Editing a minibinder against a DUF559 domain-containing protein

We began with a 93-residue helical minibinder that laid its third and fifth helices against a DUF559 domain-containing protein from Pseudomonadota. Nothing was measured: every structure and outcome here was computed.

The target: MFTPFHPDMKLKAKSLRKNMTEPEKKLWFGYLRYAKAKFLRQKPIESYIVDFYCSSKKLVIELDGDSHFLTQEAINKDLKRDKILQEKYEIKVLRFLNSEVVSNFDGVCEEIERWIK

The starting design: SVEEMFKEIARVVEEIGDPKEAGEELVRRIDESPFDFYEALLAFVSILFNLKAKGASPEVLKEIVDKSIKVLEKKGGEPQYIRTLELLLKHLQ

Binder helix 3 ran along a target helix, with Tyr38, Leu41, Leu42, Val45 and Phe49 covering the stretch from target Lys83 back to the loop at Leu70. On helix 5, Leu87 and His91 met target Phe69, while Arg83 reached a target strand. Each variant was built on the best design so far, which I'll call the reference, and compared with it.

(1) In our computational screen, Q80R was predicted to weaken binding. Gln80, on binder helix 5, had rested against target Trp115. Arginine kept that contact, touched target Lys92 and hydrogen-bonded to Gln86. The added contacts did not explain the decline, though a positive charge beside lysine may have been costly.

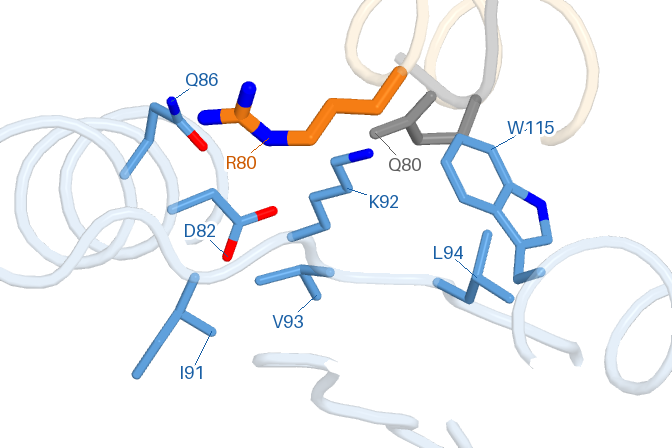
Q80R, with the old side chain gray, the new one orange, and target residues including Gln86, Lys92 and Trp115 blue. Throughout, dashed lines are the polar contacts of just the one model drawn; only those that persist from model to model count as bonds in the text.

(2) The thing to know about F6Y is that it left the predicted interaction about the same. Phe6, on binder helix 1, had only grazed target Gln72 and Asn76. Tyrosine hydrogen-bonded to Asn76, but at the rim such a bond may merely replace one to water.

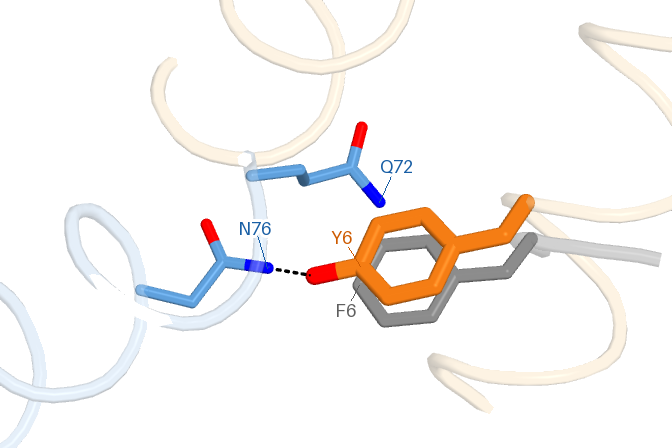
F6Y beside target Gln72 and Asn76.

(3) The L42S, F49Q variant was predicted to bind far less tightly than the reference. Binder Leu42 had covered target Asn76 and Leu79, and Phe49 had lain across target Leu70, Thr71, Gln72 and Ile75. With both made polar, the binder could not be placed reliably. Losing nonpolar surface was the likely cause, though neither edit was tested alone.

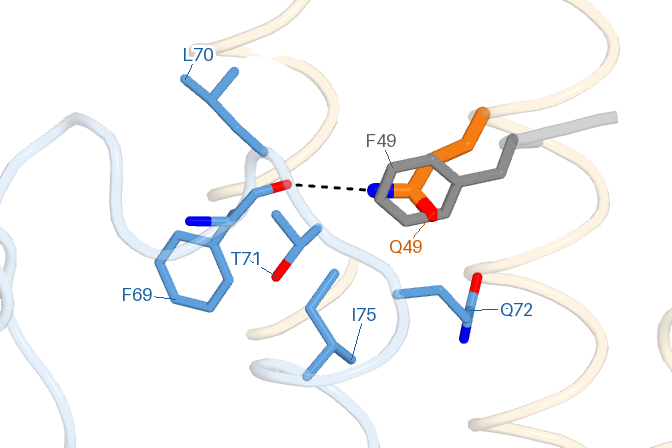
F49Q with target Leu70, Thr71, Gln72 and Ile75.

(4) F6K with Y81A: predicted binding held roughly steady. Binder Lys6 formed a salt bridge with target Glu73, while alanine at 81, on helix 5, gave up contact with target Asp82. Binder Asp36 also paired with target Lys83, so gains may have offset a loss.

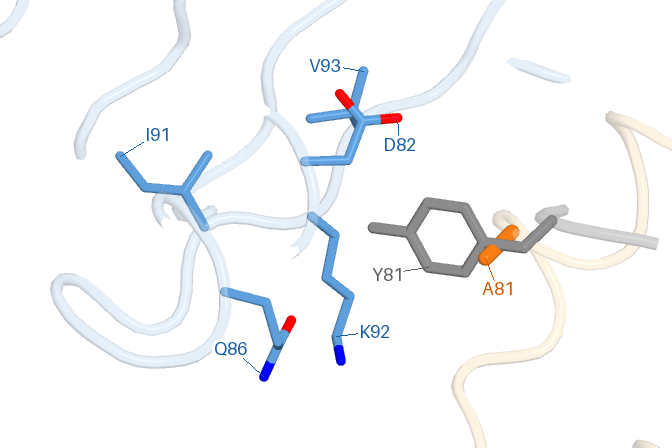
Y81A with target Asp82, Gln86 and their neighbors.

(5) Per the model, Y38V impaired recognition of the target. Valine still touched target Lys83, as tyrosine had, but binder Gln80 lost target Trp115. A short, branched side chain probably covered the lysine less well and suited the helix less.

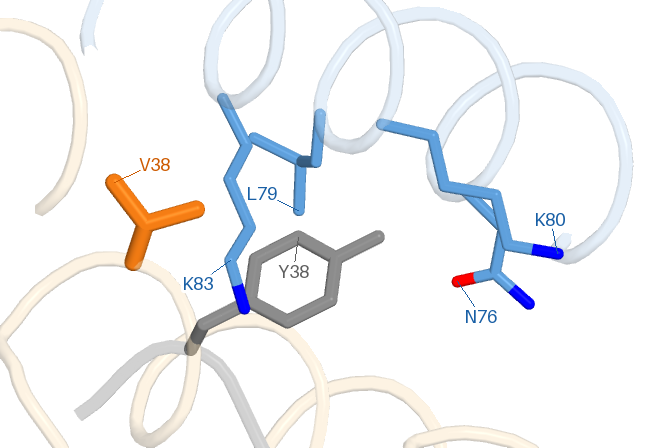
Y38V with target Leu79, Lys80 and Lys83.

(6) Given L42D and E78D, the binder was expected to bind less readily. Its loop residue 78 kept a salt bridge to target Lys92, but Asp42 scarcely reached target Asn76 and Leu79, and packing loosened elsewhere. I suspect the charge placed beside nonpolar Leu79, although the edits were not separated.

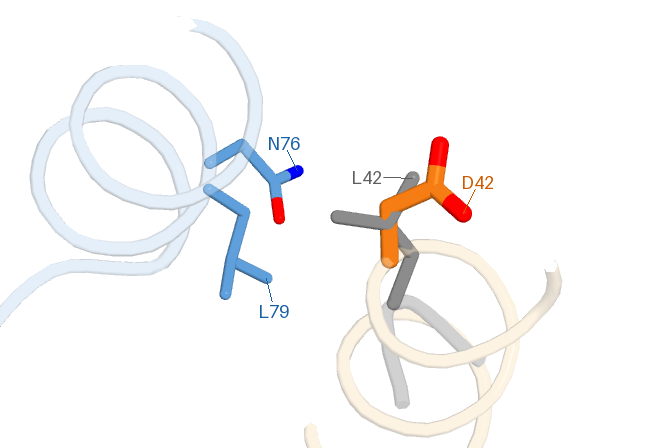
L42D beside target Asn76 and Leu79.

(7) In the screen, L41A with E78L was predicted to strengthen binding. Binder Ala41 largely withdrew from target Leu79, while binder Tyr81 shifted from target Asp82 onto Leu79 and hydrogen-bonded to its backbone. Binder Leu78 traded the salt bridge for packing against target Gln86. The alanine may have made room for a better fit, but credit belonged to the pair, which became part of the reference.

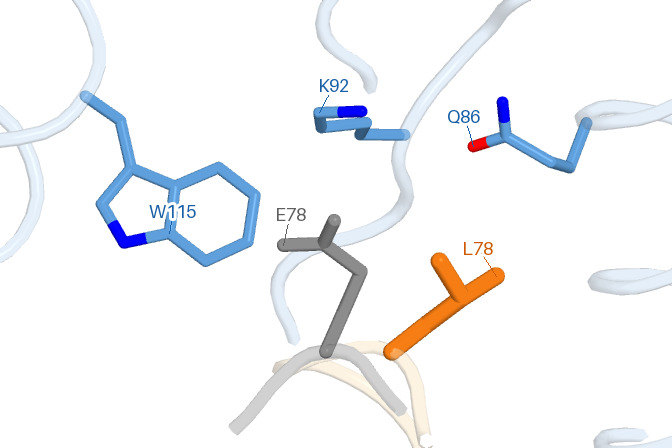
E78L with target Gln86, Lys92 and Trp115.

(8) What to know about V45T with R83D is that it greatly weakened the modelled interaction. Binder Thr45 retained valine's contact with target Ile75 and added a hydrogen bond to Gln72. Binder Arg83, however, had bonded to the backbone of target Arg95, leaned on Phe96 and paired with Glu100. Aspartate, short and negative, did none of this, which plausibly outweighed the new bond.

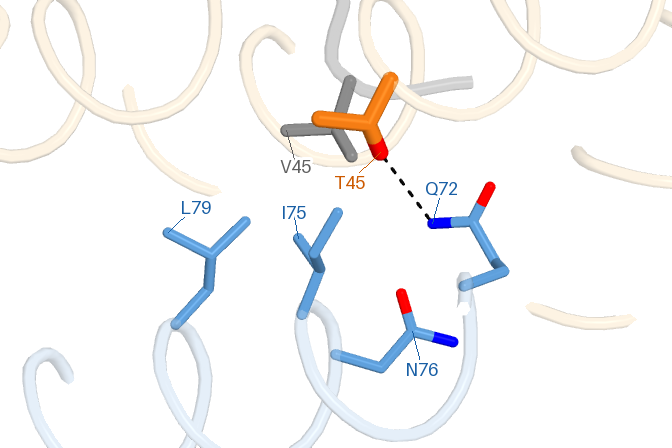
V45T with target Gln72, Ile75, Asn76 and Leu79.

(9) The complex with the S46A variant was computed to be tighter than the reference. Serine and alanine alike only brushed target Gln72, though binder Ala41 now settled against target Leu79. Alanine favors helices and may have steadied helix 3. The edit was carried forward.

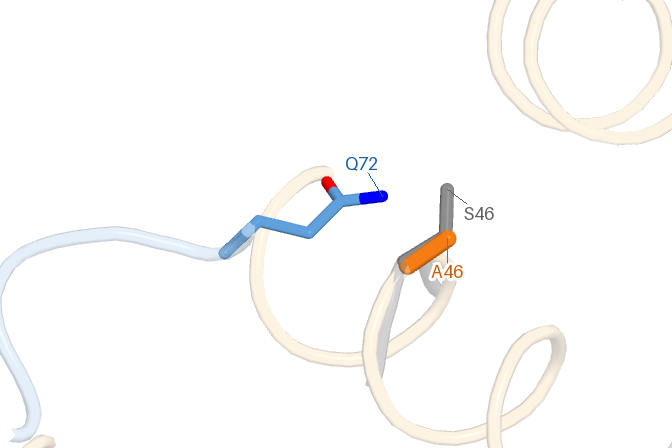
S46A beside target Gln72.

(10) L88H with H91W: predicted binding deteriorated. On binder helix 5, His88 kept target Ile75 and added Phe69 and a hydrogen bond to Asp78. Trp91 stayed against the target loop but lost histidine's bond to the Phe69 backbone. Binder Ala41 and Thr84 both left target Leu79, suggesting that the new rings disturbed the central packing.

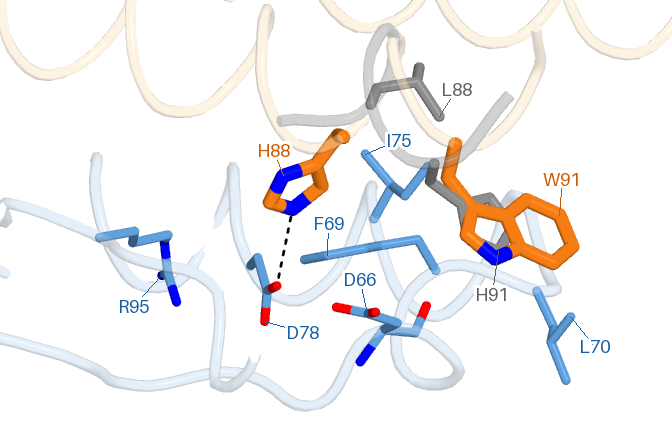
L88H and H91W with target Asp66, Phe69, Leu70, Ile75 and Asp78.

(11) Per the model, F6K with A40S left recognition essentially intact. Binder Lys6 only skimmed target Gln72 and Glu73, much as phenylalanine had skimmed that rim. Position 40, on helix 3, made no lasting target contact before or after.

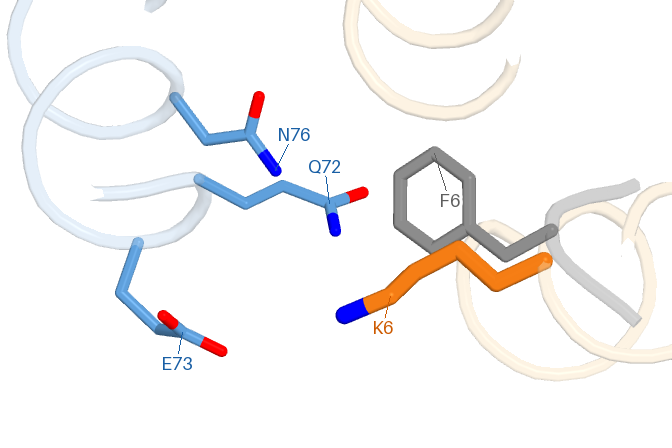
F6K with target Gln72, Glu73 and Asn76.

(12) Carrying D36E and F37E, the binder was predicted to bind more readily. Neither position, where a loop entered helix 3, held a target contact before or after, so the effect seemed indirect. Farther away, some contacts lapsed, but binder Pro79 met target Lys92, and binder Gln80 gained hydrogen bonds to the backbone of target Val93, one through its own backbone. This variant became the reference.

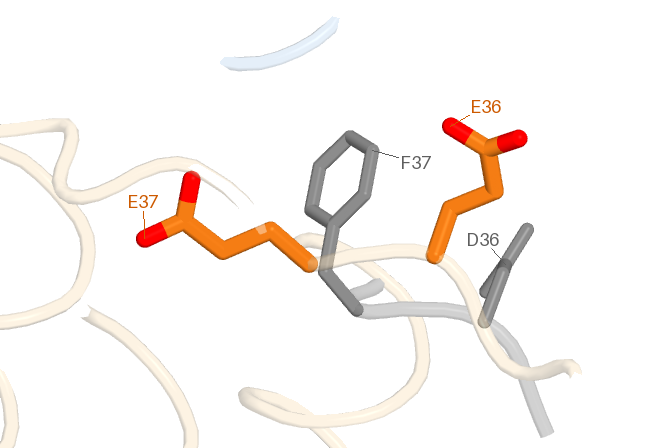
D36E and F37E, with no target residue near enough to draw.

(13) In our screen, L42Q with R83E was predicted to weaken binding. Binder Gln42 lost most of leucine's contact with target Asn76 and Leu79. Binder Glu83 kept the bond to the target Arg95 backbone, but lost the Glu100 salt bridge and sat near the like charge of target Glu111. Either edit could have been responsible.

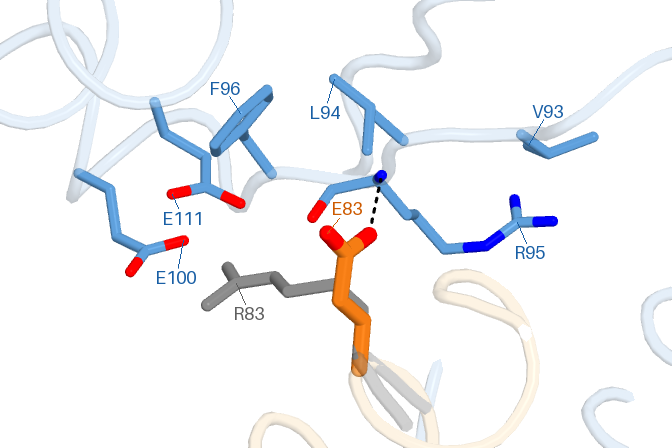
R83E with target Arg95, Glu100 and Glu111.

(14) The point about Y38M with F49M is that it sharply weakened the predicted interaction. Binder Met38 lost target Lys80, Met49 lost target Leu70 and Ile75, and binder Gln80 let go of the target Val93 backbone. Flexible methionines apparently could not replace both broad aromatic rings.

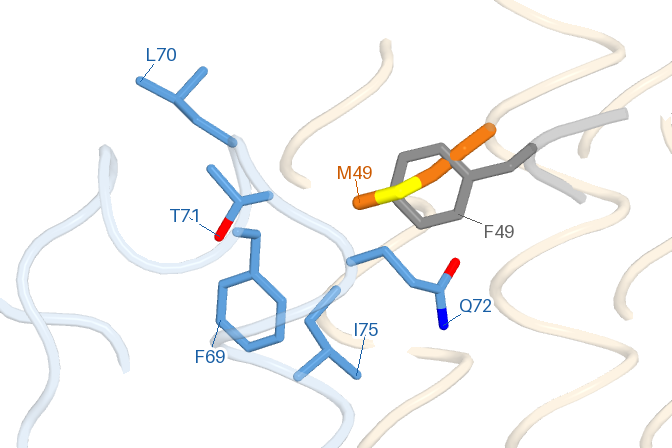
F49M with target Leu70, Thr71, Gln72 and Ile75.

(15) The modelled complex with the Y38F, P79R variant was far less tight than the reference. Binder Phe38 kept tyrosine's partners, target Leu79, Lys80 and Lys83. Arg79, at the start of binder helix 5, kept target Trp115 but lost Lys92, and the bonds to target Val93 vanished. Rigid proline may have positioned binder Gln80, though the missing tyrosine hydroxyl could also have mattered.

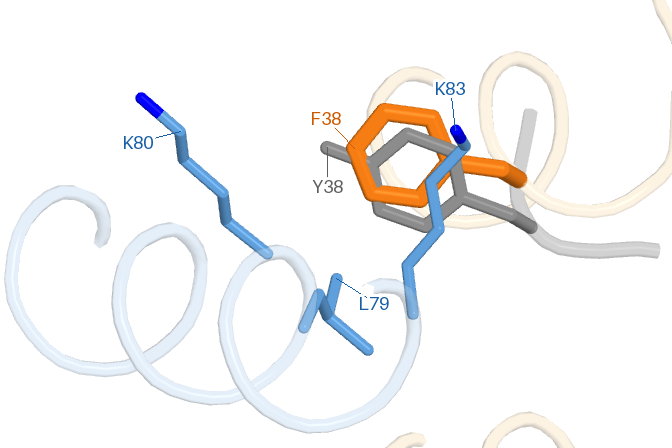
Y38F with target Leu79, Lys80 and Lys83.

(16) A41V with P79L: computed binding declined. Binder Val41 made firmer contact with target Leu79 than alanine had. Leucine at binder position 79 lost target Lys92, and binder Gln80 lost its backbone-to-backbone bond with target Val93. That again pointed to the proline without isolating it.

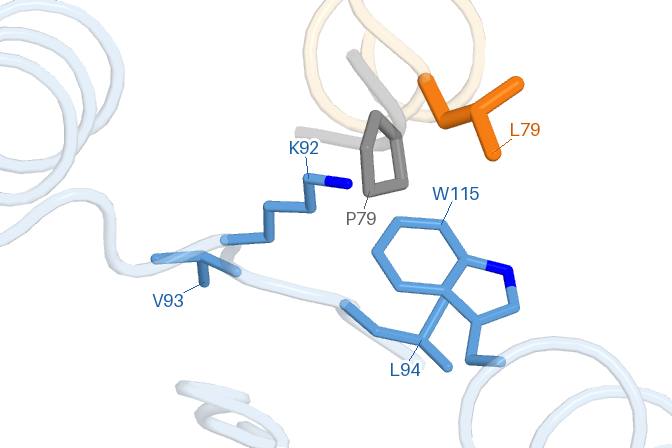
P79L with target Lys92, Val93, Leu94 and Trp115.

(17) According to the model, F6K with K62E left recognition much as it was. Binder Lys6 replaced a glancing contact with a salt bridge to target Glu73, while position 62, on helix 4, stayed out of the interface. Water probably blunted the value of this peripheral charge pair.

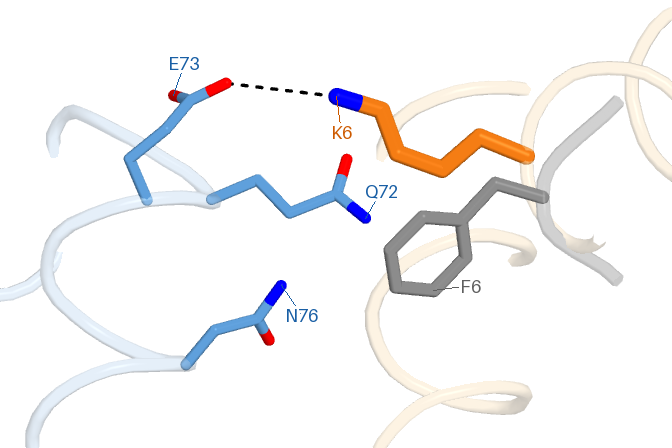
F6K beside target Gln72, Glu73 and Asn76.

(18) With F6H and Y81F, the binder was expected to bind about as before. Binder His6 hydrogen-bonded to target Gln72, and Phe81 kept target Leu79 while adding Lys83. Binder Gln80 exchanged its bonds to target Val93 for one to Gln86, so the changes may have balanced.

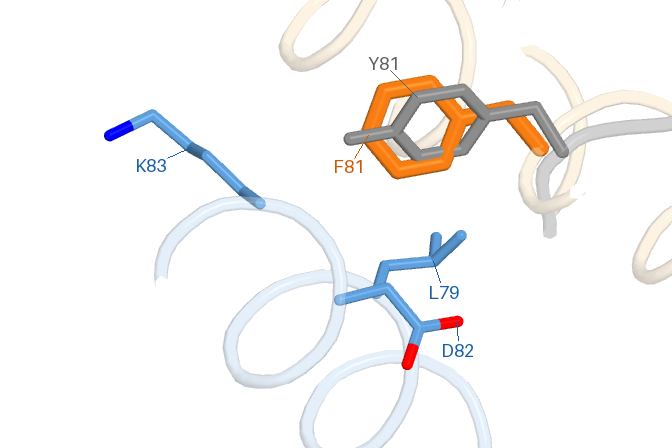
Y81F with target Leu79, Asp82 and Lys83.

The best design was therefore variant 12, carrying D36E, F37E, L41A, S46A and E78L. Its predicted binding was far better than the starting design's, and its interface was modelled with confidence.

The final design: SVEEMFKEIARVVEEIGDPKEAGEELVRRIDESPFEEYEAALAFVAILFNLKAKGASPEVLKEIVDKSIKVLEKKGGLPQYIRTLELLLKHLQ

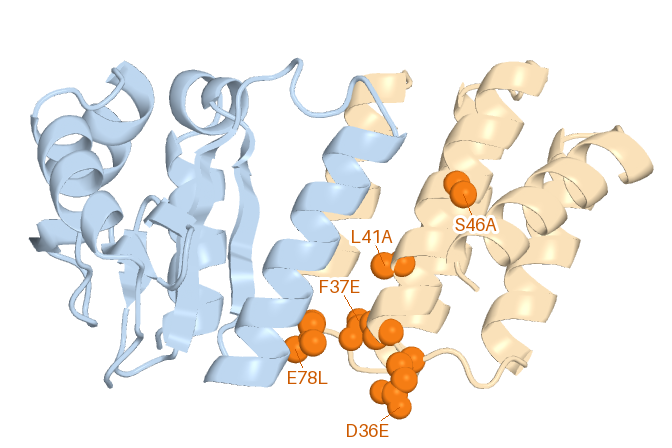
The final complex, with the target pale blue, the binder pale orange and the side chains that differ from the start as orange spheres.

So what did this target want? The predictions favored broad packing along its helix and adjoining loop: aromatic rings at binder positions 38 and 49, leucine at 42, and Val45 and Leu88 against target Ile75. Binder Tyr81 and Thr84 covered target Leu79, while Leu87 and His91 met target Phe69. Along the target strand, they favored binder Pro79 and Gln80 by target Lys92 and Val93, and a long, positive Arg83 reaching target Glu100.

They also favored alanine at binder position 46 and, as pairs, Ala41 with Leu78 and Glu36 with Glu37. New polar contacts from position 6 brought no evident gain. The changes to avoid, mostly inferred from paired edits, were polar residues at 42, acids at 83, bulkier rings at 88 and 91, and loss of the proline at 79 or the aromatics at 38 and 49.